An arginine on one of the target's helices was the most distinctive residue of this site, offering the binder a salt bridge, a hydrogen bond and a long side chain to lean on. The target was a GCN5-related N-acetyltransferase from Myxococcota, and the binder a helical miniprotein of 78 residues. All structures and outcomes here were predicted by computation, and none was tested at the bench.

Target sequence: MTIRLARVDDADALARVHVEGWRWGYRGLLPDAFLDGLSVPDRAARWRDILARDAPRERTWVALDDHDAQGFVSIGPGRGVPDDVAELYAMYVTSRAAGTGVARVLMEHAIDALRADSRRAILWVLEHNARARRFYEREGWRADGETKRDTIGGREVLELRYAIVF

Starting binder: MVLSSSELIKEMIKRIEEGEFSSNGSEEILVLLKQAVEYIFAGNFEGALKKVKILLEKYPKDPIAPEAKEFYSRVLYL

A model of the two together, with the target as the first chain:
């Protein structure tokens, strides 16, 4: 298993991991029709935009098993928060990589970079995503009391903000 | 409570309609934002991103641009 910074050429692989991560990780939390309708080509176009941006504080690490992407994590400046707060934007692993330690190693890379950039970072997690919440708590993140209500795939969801202080 | 992506874009629309950020491009900006919100509620993130990208390319200095950039960034990583 190799961890490195993602490059534009990784866009298709990241899209496959991302769509698989949504379908597996949000099953039972978001509508089946929405999850089953997610488009890898559309997500890949989105990843090409992300990876081509001149945004030096935004970074994505990809975890590879021989040439097969198994997970990623993205970080950057906090959105909608003071300039000295960083954010973990997204983290997903394939179902095959779940429980294998891939997510923990990706989180180590993210935390090292977040710590170098700021004194604290935030992330958002669905209230009912118990697996993700337990993982973040084990990795040192804590719910900080902030929430937001969103509509994803036509379903109202509550997201909780988690924070980590370095 | 922090504003969600859908709440953020609806707040941008409200502020422009109330005249807070009058500009030569206000009418087109409103059309683009209203189209983007329709896409978000339909679950079509790519459609919403396309509309906000047009807004940012044509009106990069409009007072609404910082909020539009935040919306774009949030949806881009979903």
């Amino acid at each position: 298993m190799t961890i490195r910074l993602a490059r534009v050429d990784d866009a298709d692989a990241l899209a496959r991991v991302h769509v698989e991560g949504w379908r597996w990780g949000y099953r039972g939390l978001l509508p089946d029709a929405f999850l089953d309708g997610l488009s890898v080509p559309d997500r890949a176009a989105r990843w090409r935009d992300i990876l081509a941006r001149d945004a030096p504080r935004e970074r994505t690490w990809v975890a590879l098993d021989d040439h097969d992407a198994q997970g990623f994590v993205s970080i950057g400046p906090g959105r909608g928060v003071p300039d000295d707060v960083a954010e973990l934007y997204a983290m997903y692993v394939t179902s095959r990589a779940a429980g294998t330690g891939v997510a923990r190693v990706l989180m180590e890379h993210a935390i090292d970079a977040l710590r170098a950039d700021s004194r604290r970072a935030i992330l958002w997690v669905l209230e009912h995503n118990a697996r993700a919440r337990r993982f973040y708590e084990r990795e040192g993140w804590r719910a900080d009391g902030e929430t937001k209500r969103d509509t994803i795939g036509g379903r109202e969801v509550l997201e909780l903000r988690y924070a980590i202080v370095f | 409570m922090v504003l969600s992506s859908s709440e953020l874009i609806k707040e941008m629309i409200k502020r422009i309609e109330e005249g807070e950020f009058s500009s030569n491009g206000s009418e087109e900006i409103l059309v683009l934002l209203k189209q983007a919100v329709e896409y978000i509620f339909a679950g079509n993130f790519e459609g919403a991103l396309k509309k906000v990208k047009i807004l940012l390319e044509k009106y990069p200095k409009d007072p609404i641009a910082p909020e539009a950039k935040e919306f774009y960034s949030r949806v881009l990583y979903l």

That arginine, target Arg46, met binder Glu46, Leu49, Val75, Leu76 and Leu78. Nearby, binder Tyr77 sat among target Ile50, Glu58, Ser74 and Tyr89, while the binder's N-terminus followed the target strand from Thr147 to Asp150. This binder was the first working design, meaning the best so far and the basis for each comparison.

## Design 1: S6A+F45L

The predicted verdict on S6A+F45L was detrimental. In binder helix 3, Phe45 had rested against target Trp22 and Phe34, whereas leucine only grazed target Arg46. Binder Ala6, in helix 1, lost serine's faint contact with target Asp150. Lost aromatic packing was a plausible cause, though neither mutation was tried alone.

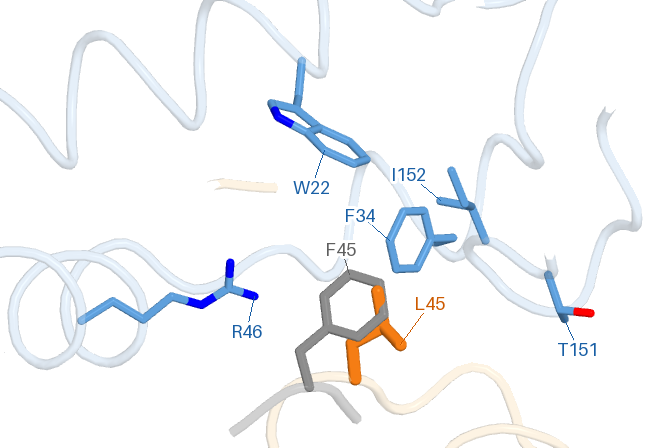
F45L near target Trp22, Phe34 and Arg46, with the old side chain gray, the new one orange and target residues blue. Dashes in these pictures mark polar contacts in a single prediction; a bond that most other predictions lack is treated as absent in the text.

## Design 2: L76E+Y77W

L76E+Y77W was predicted to leave the binder about as able to bind. In binder helix 4, Glu76 kept leucine's contacts with target Arg46 and Ile50 and formed a salt bridge with Arg53. Binder Trp77 reached target Trp47 but gave up the hydrogen bond to Glu58. Gains and losses may have cancelled, and the working design stayed unchanged.

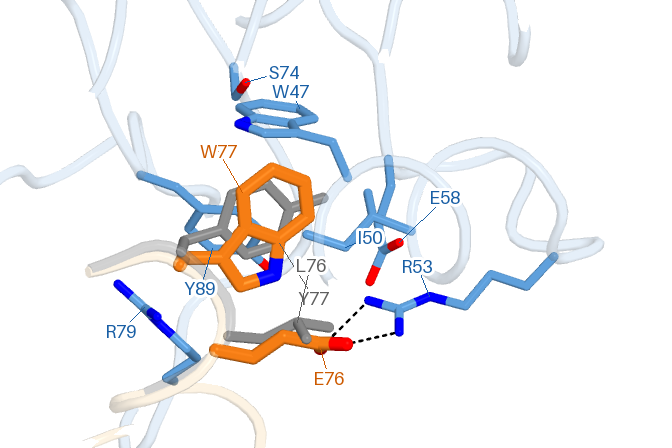
L76E+Y77W among target Trp47, Ile50, Arg53, Glu58 and Tyr89.

## Design 3: E70Q+L78F

With E70Q+L78F, affinity was expected to fall. Gln70, in binder helix 4, lost glutamate's hydrogen bond to the backbone of target Gly80. At the binder's C-terminus, Phe78 added a backbone hydrogen bond to target His18 but lacked leucine's packing against Trp22. Binder Phe45 also parted from target Phe34.

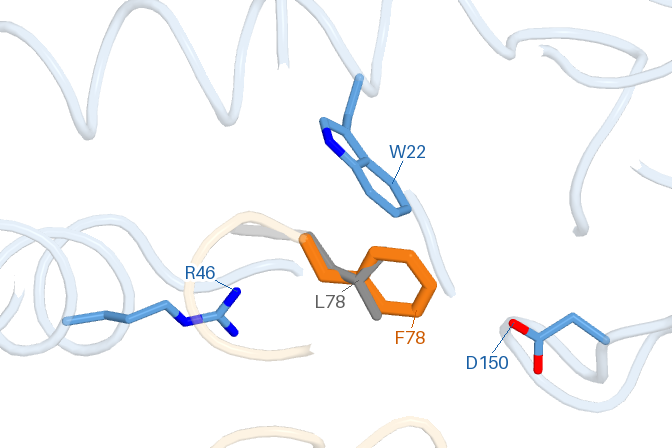
L78F beside target Trp22, Arg46 and Asp150.

## Design 4: L3D+R74D

For L3D+R74D, computed affinity declined sharply. Asp3, in the binder's N-terminal loop, traded a glancing contact with target Lys148 for one with the similarly charged Asp150. In helix 4, binder Asp74 escaped arginine's like-charge encounter with target Lys148, but held Arg79 by a backbone hydrogen bond in place of packing. Packing against target Trp22, Trp124 and Thr151 was lost elsewhere, suggesting a widespread loosening.

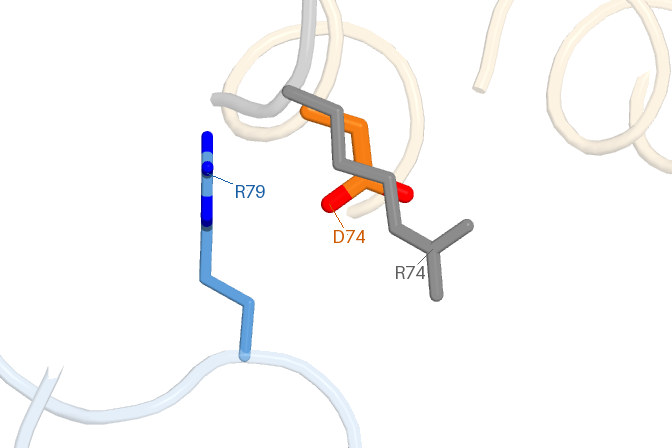
R74D next to target Arg79.

## Design 5: G43I+E46K

The G43I+E46K variant lost predicted affinity. Ile43, in a binder loop, pressed against target Phe34, which glycine had only brushed. In helix 3, binder Lys46 lost the salt bridge to target Arg46 and found no steady partner. The binder shifted, gaining N-terminal contacts while shedding others, so the cause was hard to localize.

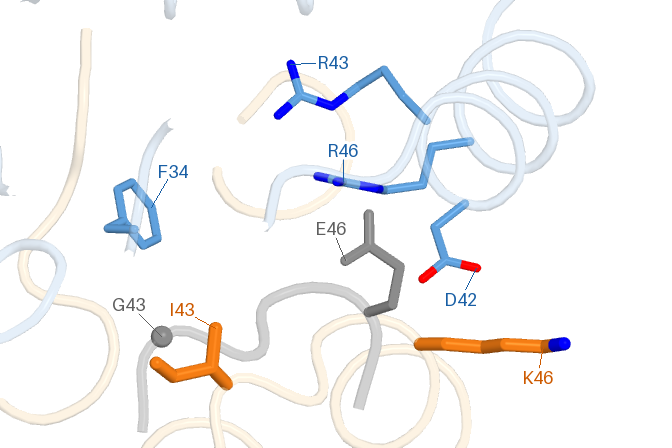
G43I+E46K with target Phe34, Asp42, Arg43 and Arg46.

## Design 6: L49Y+R74M

The prediction was that L49Y+R74M weakened binding. Tyr49, in binder helix 3, stayed against target Arg46 and added a hydrogen bond to target Asp49. Binder Met74 still lay against target Arg79, without placing a positive charge near Lys148. Both changes looked reasonable, and the contacts did not explain the decline.

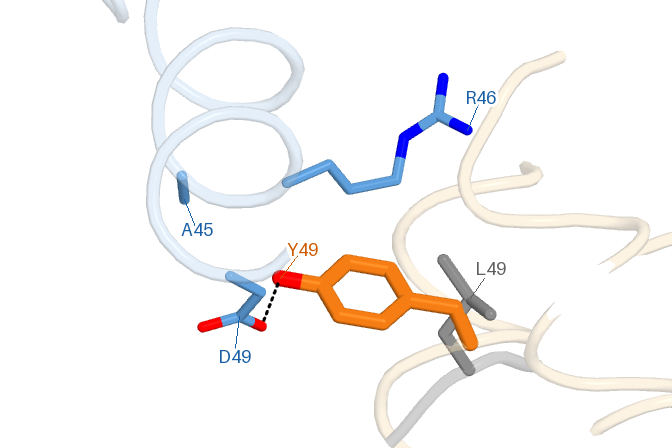
L49Y facing target Ala45, Arg46 and Asp49.

## Design 7: K53F+L78E

K53F+L78E was judged detrimental in the model. Phe53, in binder helix 3, forfeited lysine's salt bridge to target Asp49. Binder Glu78 kept the backbone hydrogen bonds to target Arg43 and Arg46, but left Trp22 and brought negative charge close to Asp150. Both mutations probably worsened the match of charges.

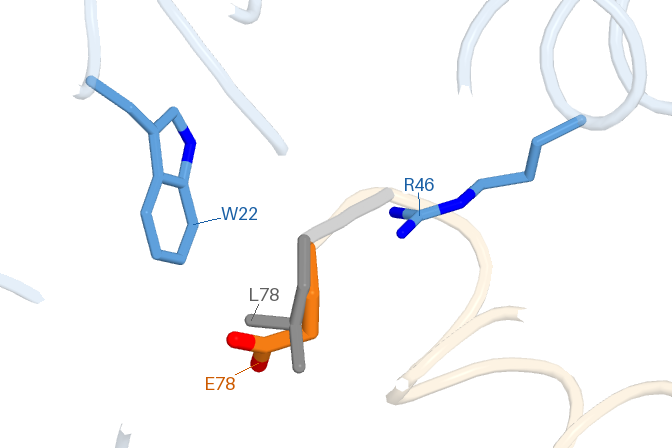
L78E near target Trp22 and Arg46.

## Design 8: V2F+L76H

V2F+L76H was predicted to leave the binder far less able to bind. Binder Phe2 reached target Val81 and Arg161 but lost valine's backbone pairing with Thr147. Binder His76 exchanged target Arg53 for Asp49 and added a backbone hydrogen bond to Arg46. The new contacts apparently could not replace the old ones.

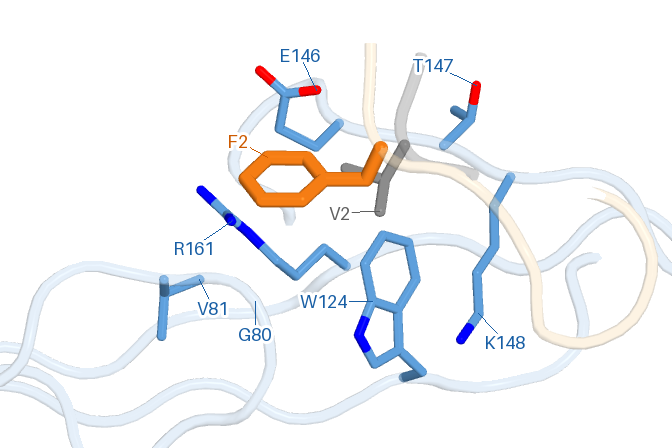
V2F among target Val81, Trp124, Glu146, Thr147 and Arg161.

## Design 9: S73P+L78V

With S73P+L78V, affinity was expected to fall steeply. The binder could not be placed reliably, so its new contacts were unknown. Binder Ser73 had made a backbone hydrogen bond to target Arg79, and binder Leu78 had leaned on target Trp22. Proline, lacking an amide hydrogen, may have distorted helix 4, and valine may have been too short.

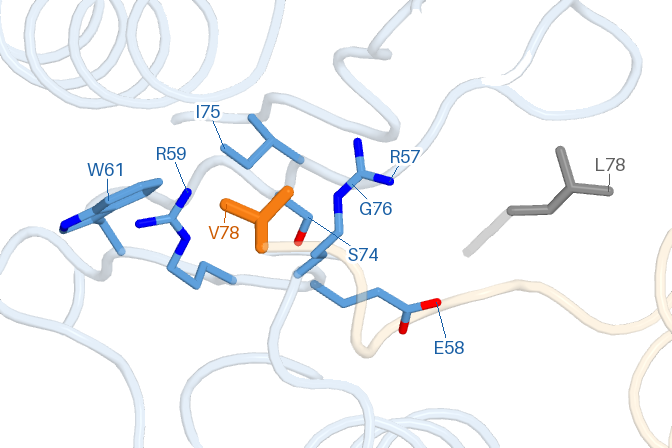
L78V laid onto the working design's pose, with target Arg57, Glu58, Trp61 and Ser74.

## Design 10: L3F+S73N

For L3F+S73N, modelled affinity declined. Binder Phe3 only skimmed target Lys148, as leucine had, and binder Asn73 kept the backbone hydrogen bond to target Arg79. Binder Leu76 and Tyr77 even gained interactions, so the contacts offered no explanation.

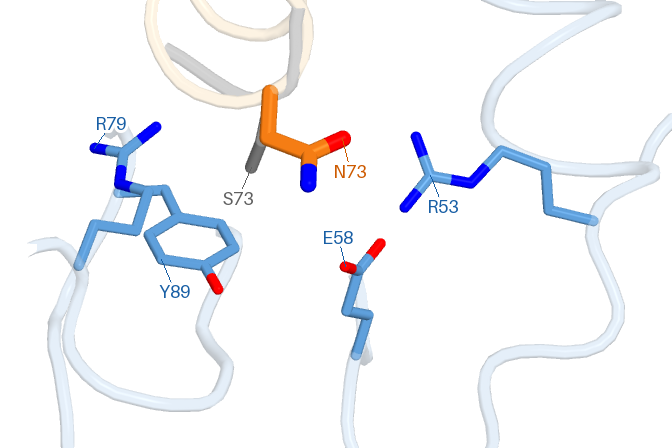
S73N near target Arg53, Glu58, Arg79 and Tyr89.

## Design 11: L3D+L78F

The L3D+L78F variant lost affinity in the prediction. Binder Asp3 remained at the fringe of target Lys148, while binder Phe78 again bonded to target His18 and this time retained Trp22. Losing that tryptophan therefore could not explain both Phe78 results, and the cause here stayed unclear.

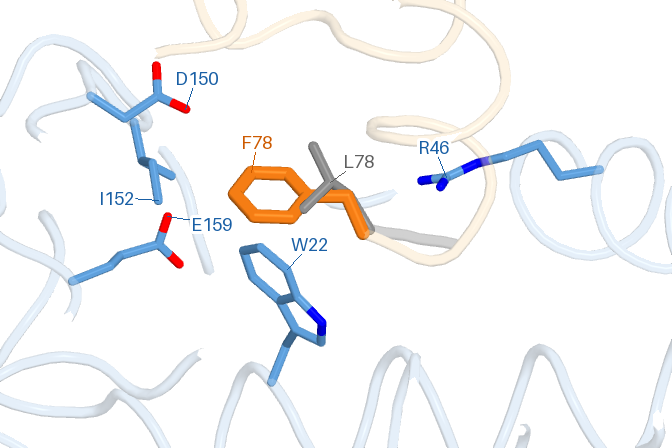
L78F with target Trp22, Arg46, Asp150, Ile152 and Glu159.

## Design 12: E46K+Y77H

The expectation was that E46K+Y77H greatly weakened binding. Binder Lys46 formed a salt bridge with target Asp42 in place of the one with Arg46. Binder His77 kept the hydrogen bond to target Glu58 but no longer packed against it or Ser74, and binder Leu78 lost its bond to target Arg46. The smaller ring may have underfilled the pocket, with the charge reversal possibly adding to the cost.

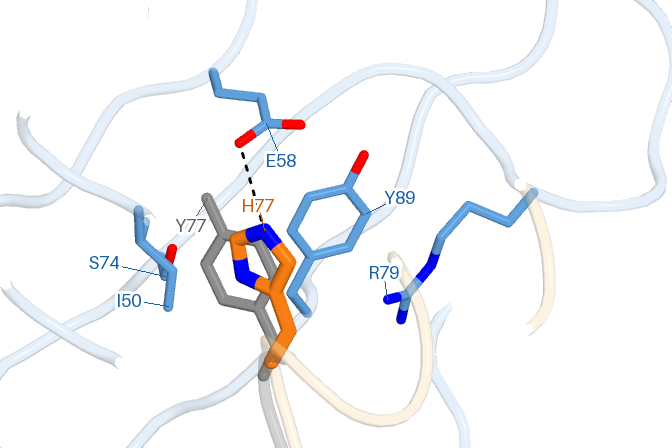
Y77H among target Ile50, Glu58, Ser74 and Tyr89.

## Design 13: E46Y+R74D

The computed verdict on E46Y+R74D was strongly detrimental. No trustworthy binding arrangement emerged. Binder Tyr46 lacked the charge to pair with target Arg46, and binder Asp74 lacked the long side chain that had lain against target Arg79. Both designs containing R74D fared very poorly, which cast suspicion on it without isolating it.

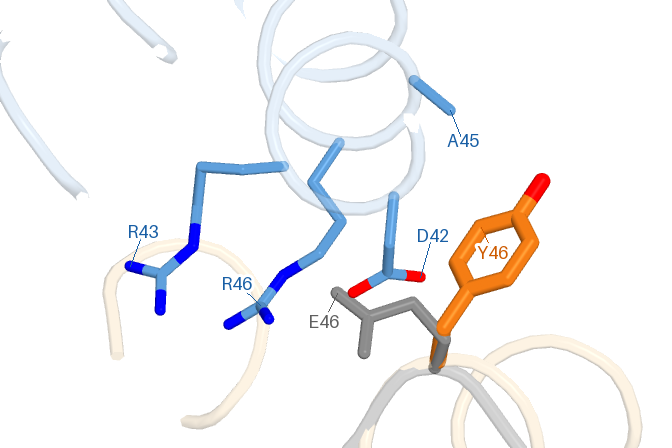
E46Y beside target Asp42, Arg43 and Arg46.

## Design 14: K53V+Y77I

K53V+Y77I was predicted to make the binder much less able to bind. Its position was again too uncertain to read contacts from. Binder Val53 could not form a salt bridge with target Asp49, and binder Ile77 had neither a ring for the pocket nor a hydroxyl for target Glu58. Either loss might have mattered.

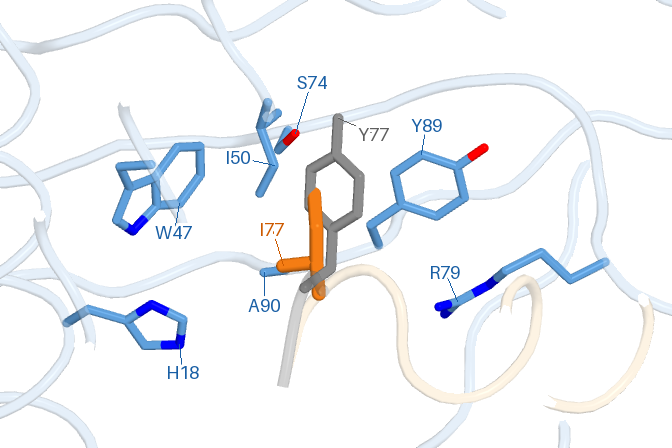
Y77I near target Trp47, Ile50, Ser74 and Tyr89.

## Design 15: E46Q+E70S

With E46Q+E70S, affinity was expected to drop. Binder Gln46 still touched target Asp42 but lost the salt bridge to Arg46, and binder Ser70 no longer reached target Gly80. Binder Phe45 also left target Phe34. Relieving repulsion near target Asp42 seemingly did not repay these losses, and the starting binder remained the working design.

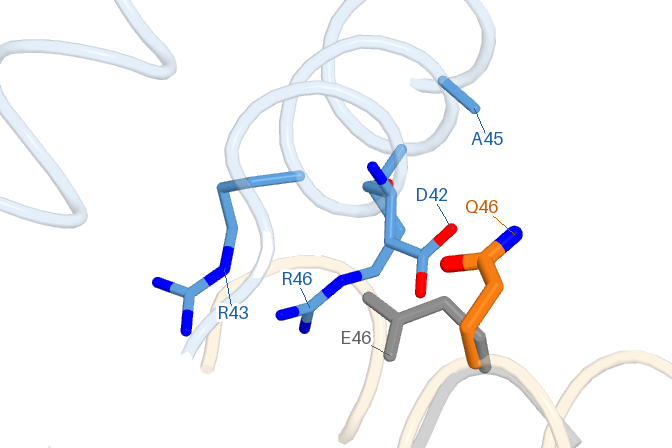
E46Q beside target Asp42, Arg43 and Arg46.

## Design 16: M1S+L78R

For M1S+L78R, predicted affinity improved. Binder Arg78 preserved leucine's packing against target Trp22 and added salt bridges to Asp150 and Glu159. Its backbone hydrogen bonds now went to target His18, Trp22 and Arg43. Binder Ser1 only brushed target Glu146 and Thr147, where methionine had rested on Thr147 and Lys148.

Arginine's hydrocarbon stem and charged tip seemed well suited to an aromatic surface bordered by acids, although its share of the gain was not isolated. Both mutations entered the working design.

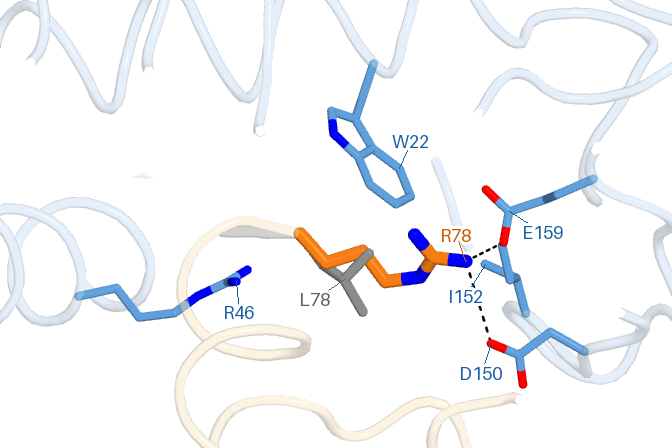
L78R with target Trp22, Asp150, Ile152 and Glu159.

## Design 17: V2P+S4G

The V2P+S4G variant gained predicted affinity over the new working design, and both mutations were kept. Binder Pro2 stayed against target Trp124 but released Glu146 and Thr147, while binder Gly4 paired backbone to backbone with target Arg149. Binder Ser5 and Ser6 gained hydrogen bonds to target Asp150, though binder Glu70 lost its bond to target Gly80. Rigid proline and flexible glycine may together have let the start of helix 1 settle against the strand.

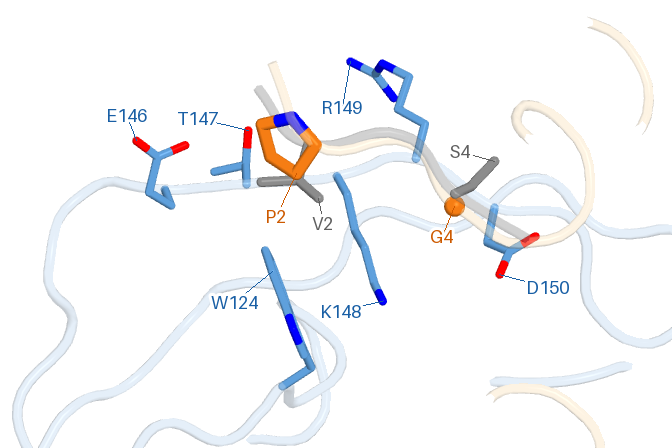
V2P+S4G along target Trp124, Thr147, Arg149 and Asp150.

## What the predictions favored

The best design overall carried M1S+V2P+S4G+L78R. It was predicted to bind better than the start, with a confidently modelled interface.

Final binder: SPLGSSELIKEMIKRIEEGEFSSNGSEEILVLLKQAVEYIFAGNFEGALKKVKILLEKYPKDPIAPEAKEFYSRVLYR

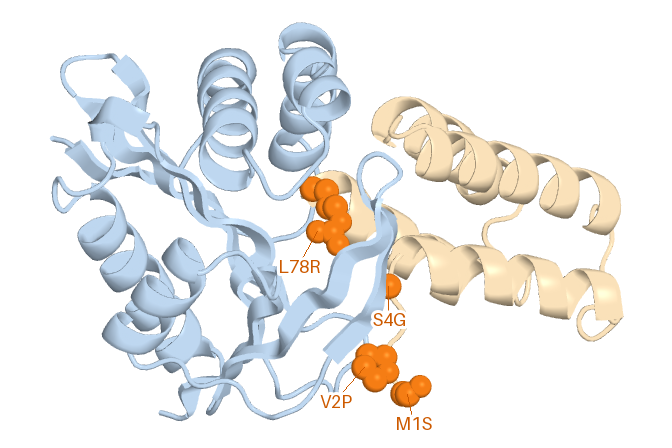
The whole final complex, with the target pale blue, the binder pale orange and side chains that differ from the start as orange spheres.

The predictions favored a binder engaged at both ends. At its C-terminus, that meant a long, positive side chain at position 78 to span target Trp22, Asp150 and Glu159, and a large aromatic at binder position 77 for the target pocket around Ile50 and Tyr89. Tyrosine served there, and tryptophan was tolerated alongside L76E. At the N-terminus, binder Pro2 and Gly4 together suited target Trp124 and Arg149, with binder Ser6 bonding to target Asp150.

In between, the favored binder kept aromatic Phe45 against target Trp22 and Phe34, acidic Glu46 and aliphatic Leu49 against target Arg46, and the long Arg74 against target Arg79.

Because mutations came in pairs, the warnings were tentative. The predictions disfavored designs that removed the binder's acid at 46 or lysine at 53, shrank position 77, or put phenylalanine, glutamate or valine at 78. Designs with binder Phe2, Pro73 or Asp74 were among those with the largest predicted losses.